Engineer: A tryptophan touched by two binder helices marks this site on the DNA mimic protein DMP19 C-terminal domain-containing protein from Brevundimonas.

The target is: MSYWDLVEPYWDDVRIYDEPGVFTAQLARLPEPSRHLFVTHWTQSEIQNGGLGQFFSNHTGILAPEAVVGFQALGMPETSAQLALAMRAFGEAYPRERAARGGVTPSTEIEDRFADLLETEAGGFWDAADRYALKNEAAQRKLDGSGRAS

The starting 94-residue minibinder is: MNFPIRSLVELLLASGVLEDTPEVVENLEEIEEELRELFEEFKERKEEGEESVEELREEFVEEAREVFEKYVGDDVDEVVGGIKYDLKMVVKEL

Predicted starting complex, target first:
Amino acid sequence: MSYWDLVEPYWDDVRIYDEPGVFTAQLARLPEPSRHLFVTHWTQSEIQNGGLGQFFSNHTGILAPEAVVGFQALGMPETSAQLALAMRAFGEAYPRERAARGGVTPSTEIEDRFADLLETEAGGFWDAADRYALKNEAAQRKLDGSGRAS
Amino acid sequence: MNFPIRSLVELLLASGVLEDTPEVVENLEEIEEELRELFEEFKERKEEGEESVEELREEFVEEAREVFEKYVGDDVDEVVGGIKYDLKMVVKEL
């Protein structure tokens, strides 16, 4: 199975473009495994394509706090720690509003370290995500069988 | 296959590579459909076993680029560059 099987059913239920409070409530409704996979998939996809600076400045940057938790849950604690370190560029409170995240460019060292971790930690993100999804599939199926929301 | 082709095209809007207009959204829907059809065509060719996987992957990348170019024209290098990693992951599923 692919980890995308746990994300795709909920893809339209969470809008990264909504007000932060609305987004947070939407995300909280996802089953925990799907929530971690959703936030880490988006985060690594944006970063792998355009870097940390692009991720932080775009709508996807709203995901960063949850992605820190998500990478830890996927067994990628060094990736999680590196993301949290990069977020310190915004001070002690990471801004959920997109407009407050512009103009920050992580150092080349931070960018290179993060890219390396996404490719190598736990066998790389895709392998880590697939293992996490497989481990949690039974819990997800049980929830779907007992009272699937839609 | 449930590979996230939808996520790949939505990244273009979320990252700001393409503007979120009705015309752009409609083009991305067409691109997504054409990429799914292209992937299924190449998956069938791989199952036939007549070509090396490496050659199939190289040709898929070239044809996927042509799908984007049809809709984005001169912007194709920027568009494909903005999803290069995700496109690479689609290719690895071949």

Analyst: Every structure and outcome here is a computed prediction, with no laboratory measurement behind it. Binder helices 1 and 4 meet at that tryptophan, target W126. Helix 1 also covers target W4, W11 and W42, while helix 4 reaches target S45 and N49.

Engineer: Binder P4 rests on target W4, H41 and W126, and binder I83 grazes target N49. Should P4→L/I83→V go into affinity maturation?

Analyst: Optional; predicted binding seems unaffected. Leucine keeps both tryptophan contacts and valine still grazes the asparagine. Only improvements carry forward, so the start remains the best design so far.

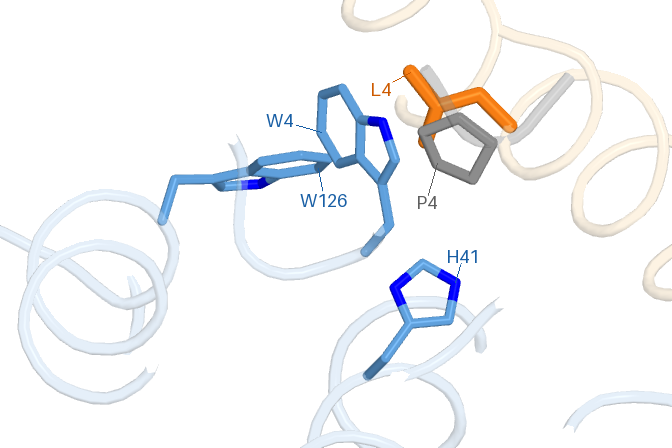
P4→L near target W4, H41 and W126, with the old side chain gray, the new orange and target residues blue. These views use one predicted model apiece and draw its polar contacts as dashes; the text follows the consensus of the predictions, so the two can differ.

Engineer: Binder S7 hydrogen-bonds to target H41, and binder A14 touches target Y17 and W42. Does P4→M/S7→A/A14→E improve binding, or is it a liability?

Analyst: Neither; it's predicted to be neutral. Glutamate adds contacts with target I16 and T60, perhaps offsetting the lost contacts with target H41.

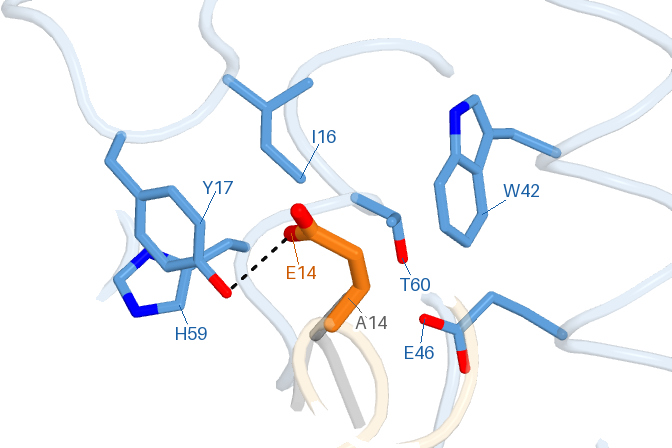
A14→E near target I16, Y17, W42 and T60.

Engineer: Binder F3 leans on target W126, while binder R6 lies against target W11 and salt-bridges target D12. Is the F3→L/R6→M variant going to bind worse?

Analyst: Yes, it's expected to, and it has no reliable pose. Losing the ring, the charge or both could be responsible.

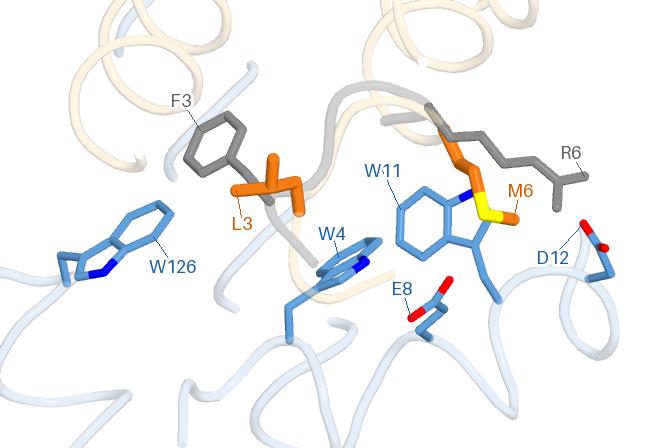
F3→L/R6→M near target W11, D12 and W126.

Engineer: Binder Y85 sits against target Q48 and hydrogen-bonds to target N49 and W126. How would you characterise the impact of Y85→R?

Analyst: The modelled bound state is greatly destabilised, leaving the binder's placement uncertain. This lone mutation suggests that a flexible cation cannot replace tyrosine's ring and hydroxyl here.

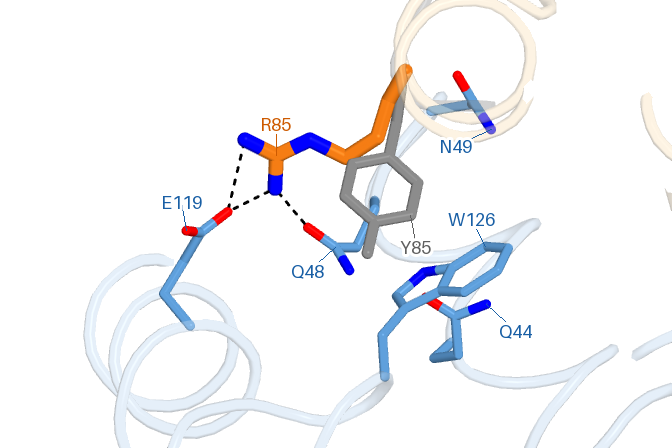
Y85→R near target Q48, N49 and W126.

Engineer: Binder F3 touches target W126, and binder L13 skims target Y17. Does F3→Y/L13→P make a better or worse binder?

Analyst: Neither; it stays comparable in the prediction. Tyrosine preserves the aromatic contact, and proline settles against target Y17.

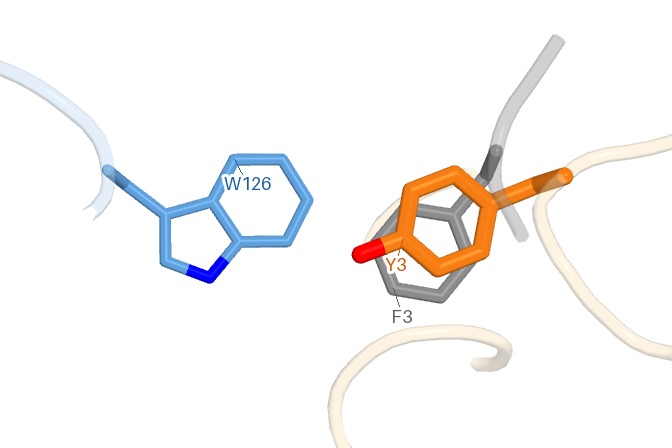
F3→Y near target W126.

Engineer: Binder N2 brushes target W4, D5 and E8, and binder P4 rests on that same tryptophan. How does N2→D/P4→V affect the favourability of binding?

Analyst: It's computed to go down, with no dependable pose. The target's acids may repel aspartate, or branched valine may suit the helix poorly.

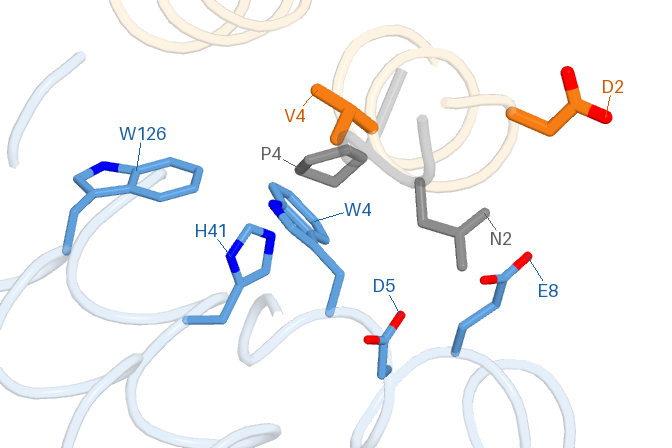
N2→D/P4→V near target W4, D5, E8 and H41.

Engineer: Binder F3 and Y85 both contact target W126, and binder E10 hydrogen-bonds to target W11. Should F3→P/E10→Y/Y85→R go forward?

Analyst: No; it seems to undermine predicted binding severely, and no clear pose emerges. Y85→R was very damaging alone, so the other mutations can't be judged.

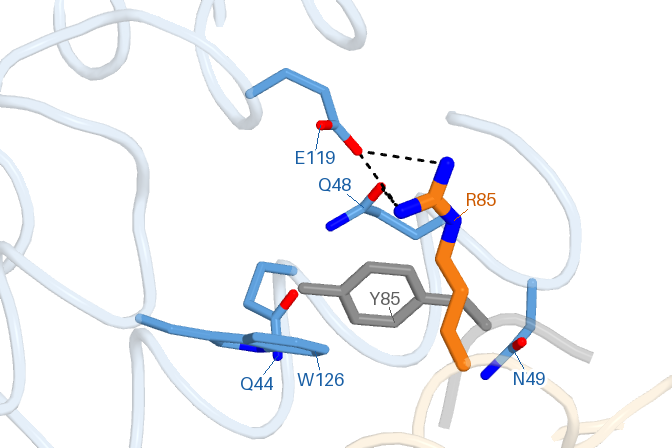
Y85→R near target Q44, Q48, N49 and W126.

Engineer: Binder P4 touches target W4, and binder L11 nestles among target W42, E46 and N49. Is P4→L/L11→W an improvement or a liability?

Analyst: A predicted liability, without a trustworthy pose. P4→L was tolerated earlier, so tryptophan may be too bulky at position 11.

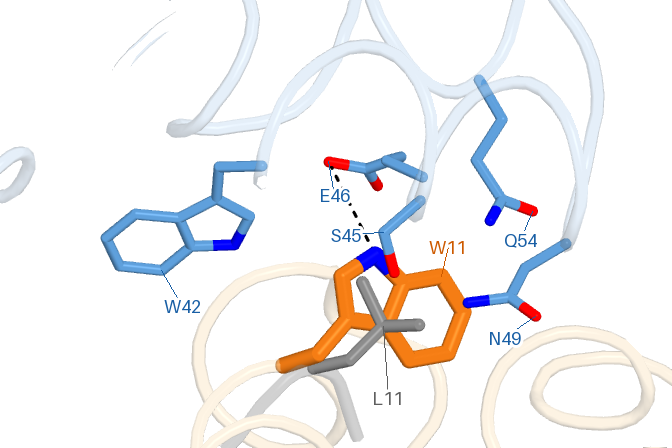
L11→W near target W42, E46 and N49.

Engineer: Binder R6 contacts target W11 and D12, while binder V17, in a loop, has no steady partner. Will R6→K/V17→Y bind worse?

Analyst: No, it's predicted to bind better and becomes the best design so far. Lysine keeps the packing and salt bridge, and tyrosine just reaches target Q54. New hydrogen bonds, from binder E10 to target Y17 and binder D86 to target N49, may contribute.

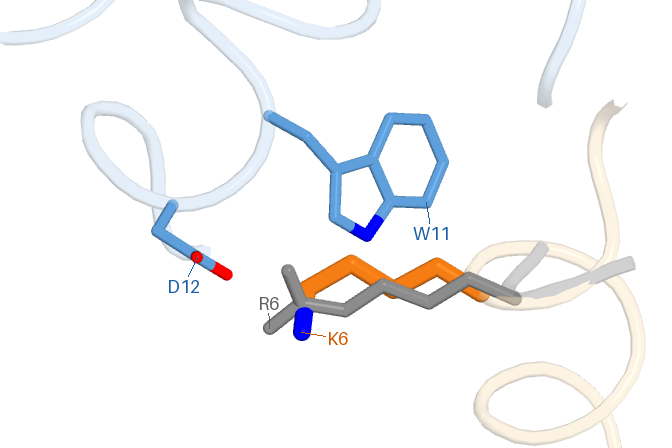
R6→K near target W11 and D12.

Engineer: Binder L11 meets target W42, E46 and N49, binder L13 grazes target Y17 and H59, and binder E93 has no lasting contact. What does L11→I/L13→V/E93→D do to the bound state?

Analyst: It's destabilised in the model. Isoleucine misses target N49, and binder E10 loses its bond to target Y17; either loss could matter.

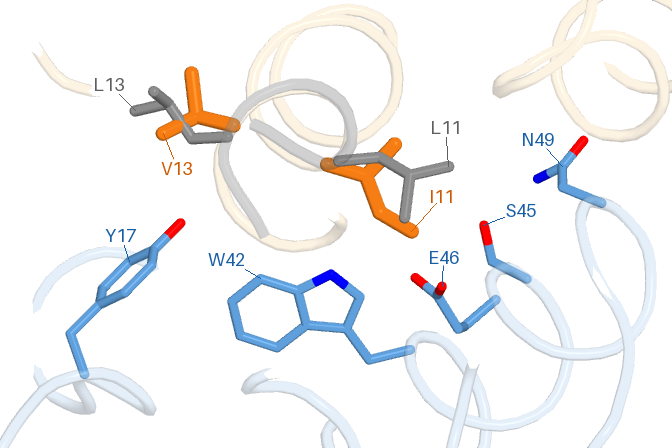
L11→I/L13→V near target Y17, W42, E46 and N49.

Engineer: Binder P4 now rests on target W4, binder E10 bonds to target W11 and Y17, and binder L11 adjoins target E46. Is the binder better or worse with P4→L/E10→D/L11→Q?

Analyst: Better, by prediction, and all three carry forward. Leucine spans target W4 and W126, aspartate keeps the bond to target W11, and binder F3 gains target W4, E8 and W11. Glutamine hydrogen-bonds to target E46, which leucine's side chain cannot do. Together these may outweigh the packing lost by binder S7.

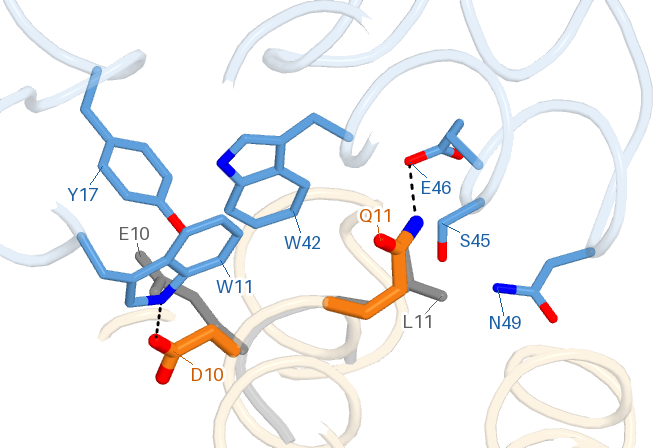
E10→D/L11→Q near target W11, Y17, W42 and E46.

Engineer: Binder E78 and K92 make no steady target contact. How does E78→K/K92→R affect the favourability of binding?

Analyst: It's computed to go up, so both stay. Arginine lies against target W126, plausibly because its flat, charged end suits an aromatic ring. Binder K78 finds no partner, though its charge could also contribute.

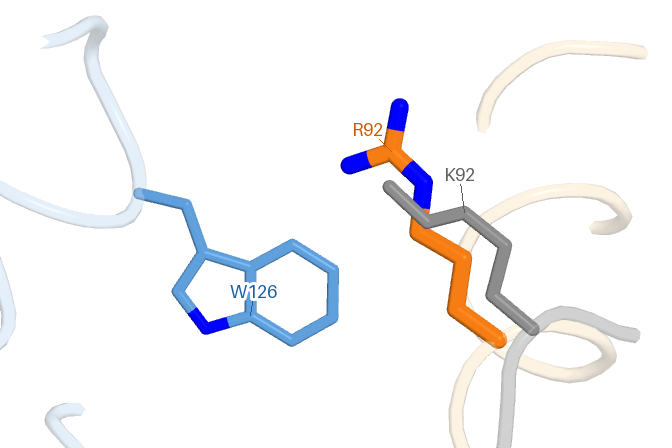
K92→R near target W126.

Engineer: Binder D86 hydrogen-bonds to target S45 and N49. Should D86→N go into affinity maturation?

Analyst: Yes; it seems to boost predicted binding and is kept. Both bonds persist, and binder Q11 gains contact with target W42. A neutral amide is probably easier to bury than an acid, especially near target E46.

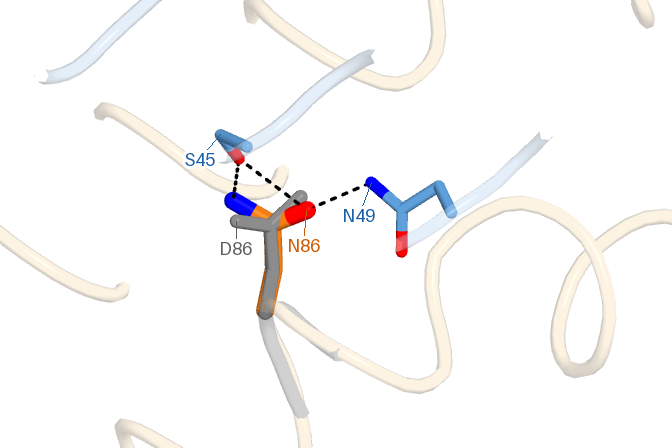
D86→N near target S45 and N49.

Engineer: Binder N86 holds those bonds, while binder F42, in helix 2, is off the interface. Does F42→I/N86→E help, or is it a liability?

Analyst: It's a major predicted liability. Glutamate bonds to target S45 but loses target N49. Its length and charge may fit poorly, and isoleucine might disturb the binder's fold.

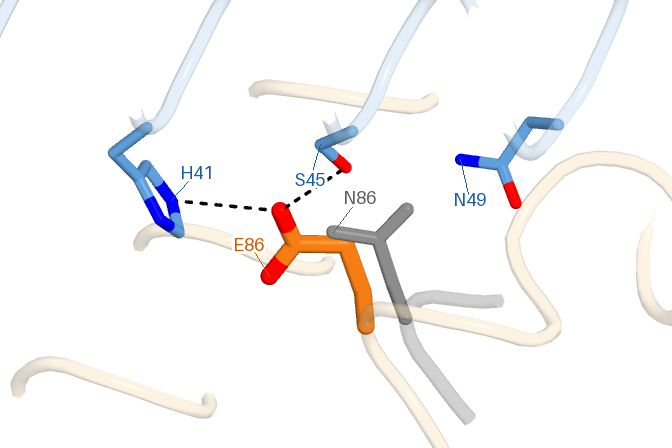
N86→E near target H41, S45 and N49.

Engineer: Binder L4 touches target W4, binder D10 bonds to target W11, and binder L13 skims target Y17. Is L4→F/D10→P/L13→K going to bind worse?

Analyst: Yes, far worse in the prediction, with no credible pose. Proline cannot make that bond and may kink helix 1, though its effect isn't isolated.

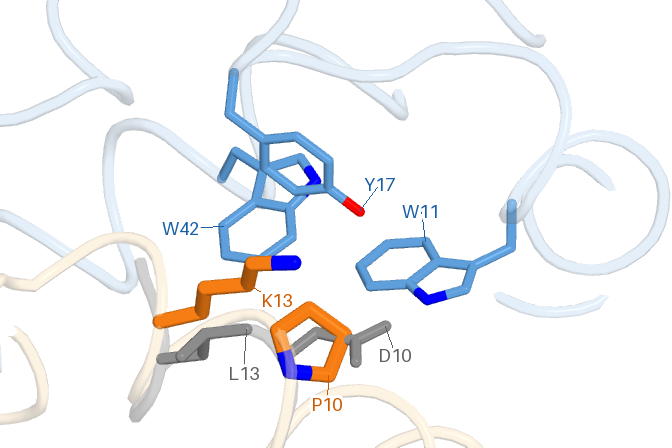
D10→P/L13→K near target W11, Y17 and W42.

Engineer: Binder L13 still skims target Y17, and binder G16, in the loop, has no stable partner. How does L13→I/G16→A affect the bound state?

Analyst: The modelled complex is destabilised. Neither residue gains a contact, and despite new contacts nearby, binder S15 and Y17 lose their bonds to target N58 and Q54, respectively. Replacing flexible glycine may reshape the loop.

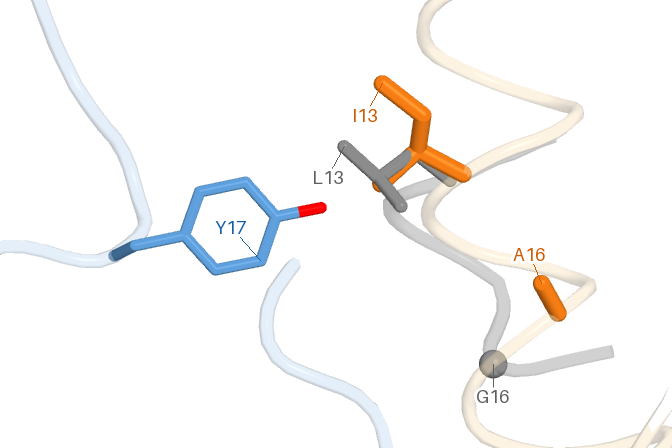
L13→I/G16→A near target Y17.

Engineer: Binder L12 lacks a steady target contact, and binder E93 leans on target W4. Does L12→T/E93→A give a better or worse binder?

Analyst: A better one, as modelled, and the new best design so far. Neither new residue steadily touches the target, so the benefit may be indirect. Binder Q11 gains a bond to the backbone of target E46, and binder A14's backbone bonds to target N58.

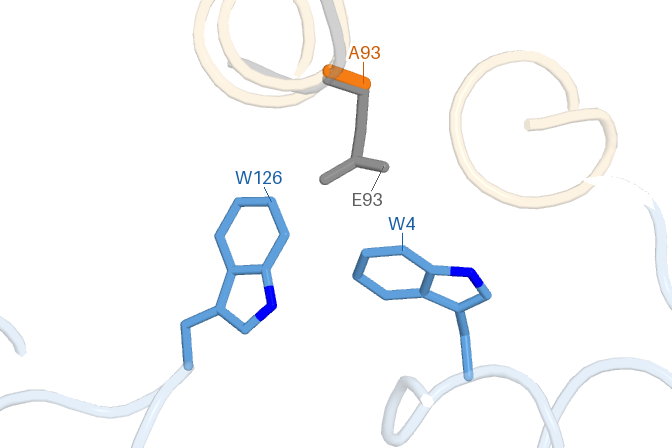
E93→A near target W4 and W126.

Engineer: Binder L4 rests on target W4, while binder D10 and Y17 bond to target W11 and Q54, respectively. How does L4→R/D10→S/Y17→F affect the favourability of binding?

Analyst: It's predicted to drop sharply. Serine keeps its bond, but arginine leaves target W4 and phenylalanine, lacking a hydroxyl, releases target Q54. Binder Q11 and R92 also lose contacts, so the damage may have several sources.

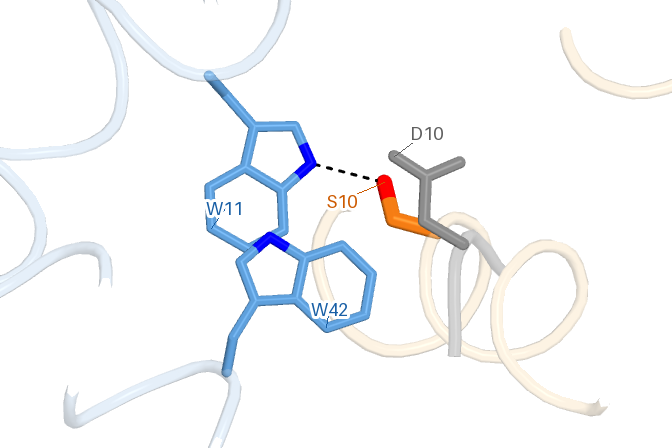
D10→S near target W11 and W42.

Engineer: Which design is best overall?

Analyst: The one carrying P4→L/R6→K/E10→D/L11→Q/L12→T/V17→Y/E78→K/D86→N/K92→R/E93→A. It has a confidently modelled interface and is predicted to bind far better than the start.

Its sequence is: MNFLIKSLVDQTLASGYLEDTPEVVENLEEIEEELRELFEEFKERKEEGEESVEELREEFVEEAREVFEKYVGDDVDKVVGGIKYNLKMVVRAL

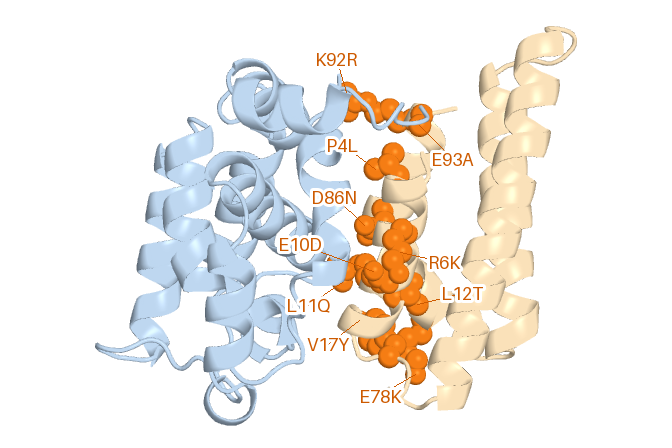
The final complex, with the target pale blue, the binder pale orange and side chains that differ from the start as orange spheres.

Engineer: What does this target want from a binder?

Analyst: The predictions favor covering its tryptophans and offering neutral amides to the polar patch at target S45, E46 and N49.

On binder helix 1, that means an aromatic at 3 and a nonpolar residue at 4 around target W4, a cation at 6 for target D12, an acid at 10 for target W11, and glutamine at 11 for target E46. In the loop, they favor glycine at 16 and tyrosine at 17, which reaches target Q54. On helix 4, they favor tyrosine at 85 against target Q44 and Q48, asparagine at 86, and methionine at 89 with arginine at 92 over target W126.

They argue against arginine at 4 or 85, proline at 10, tryptophan or isoleucine at 11, and an acid at 86. Only the preferences at 85 and 86 rest on single mutations; the others are inferred from contacts and combined mutations.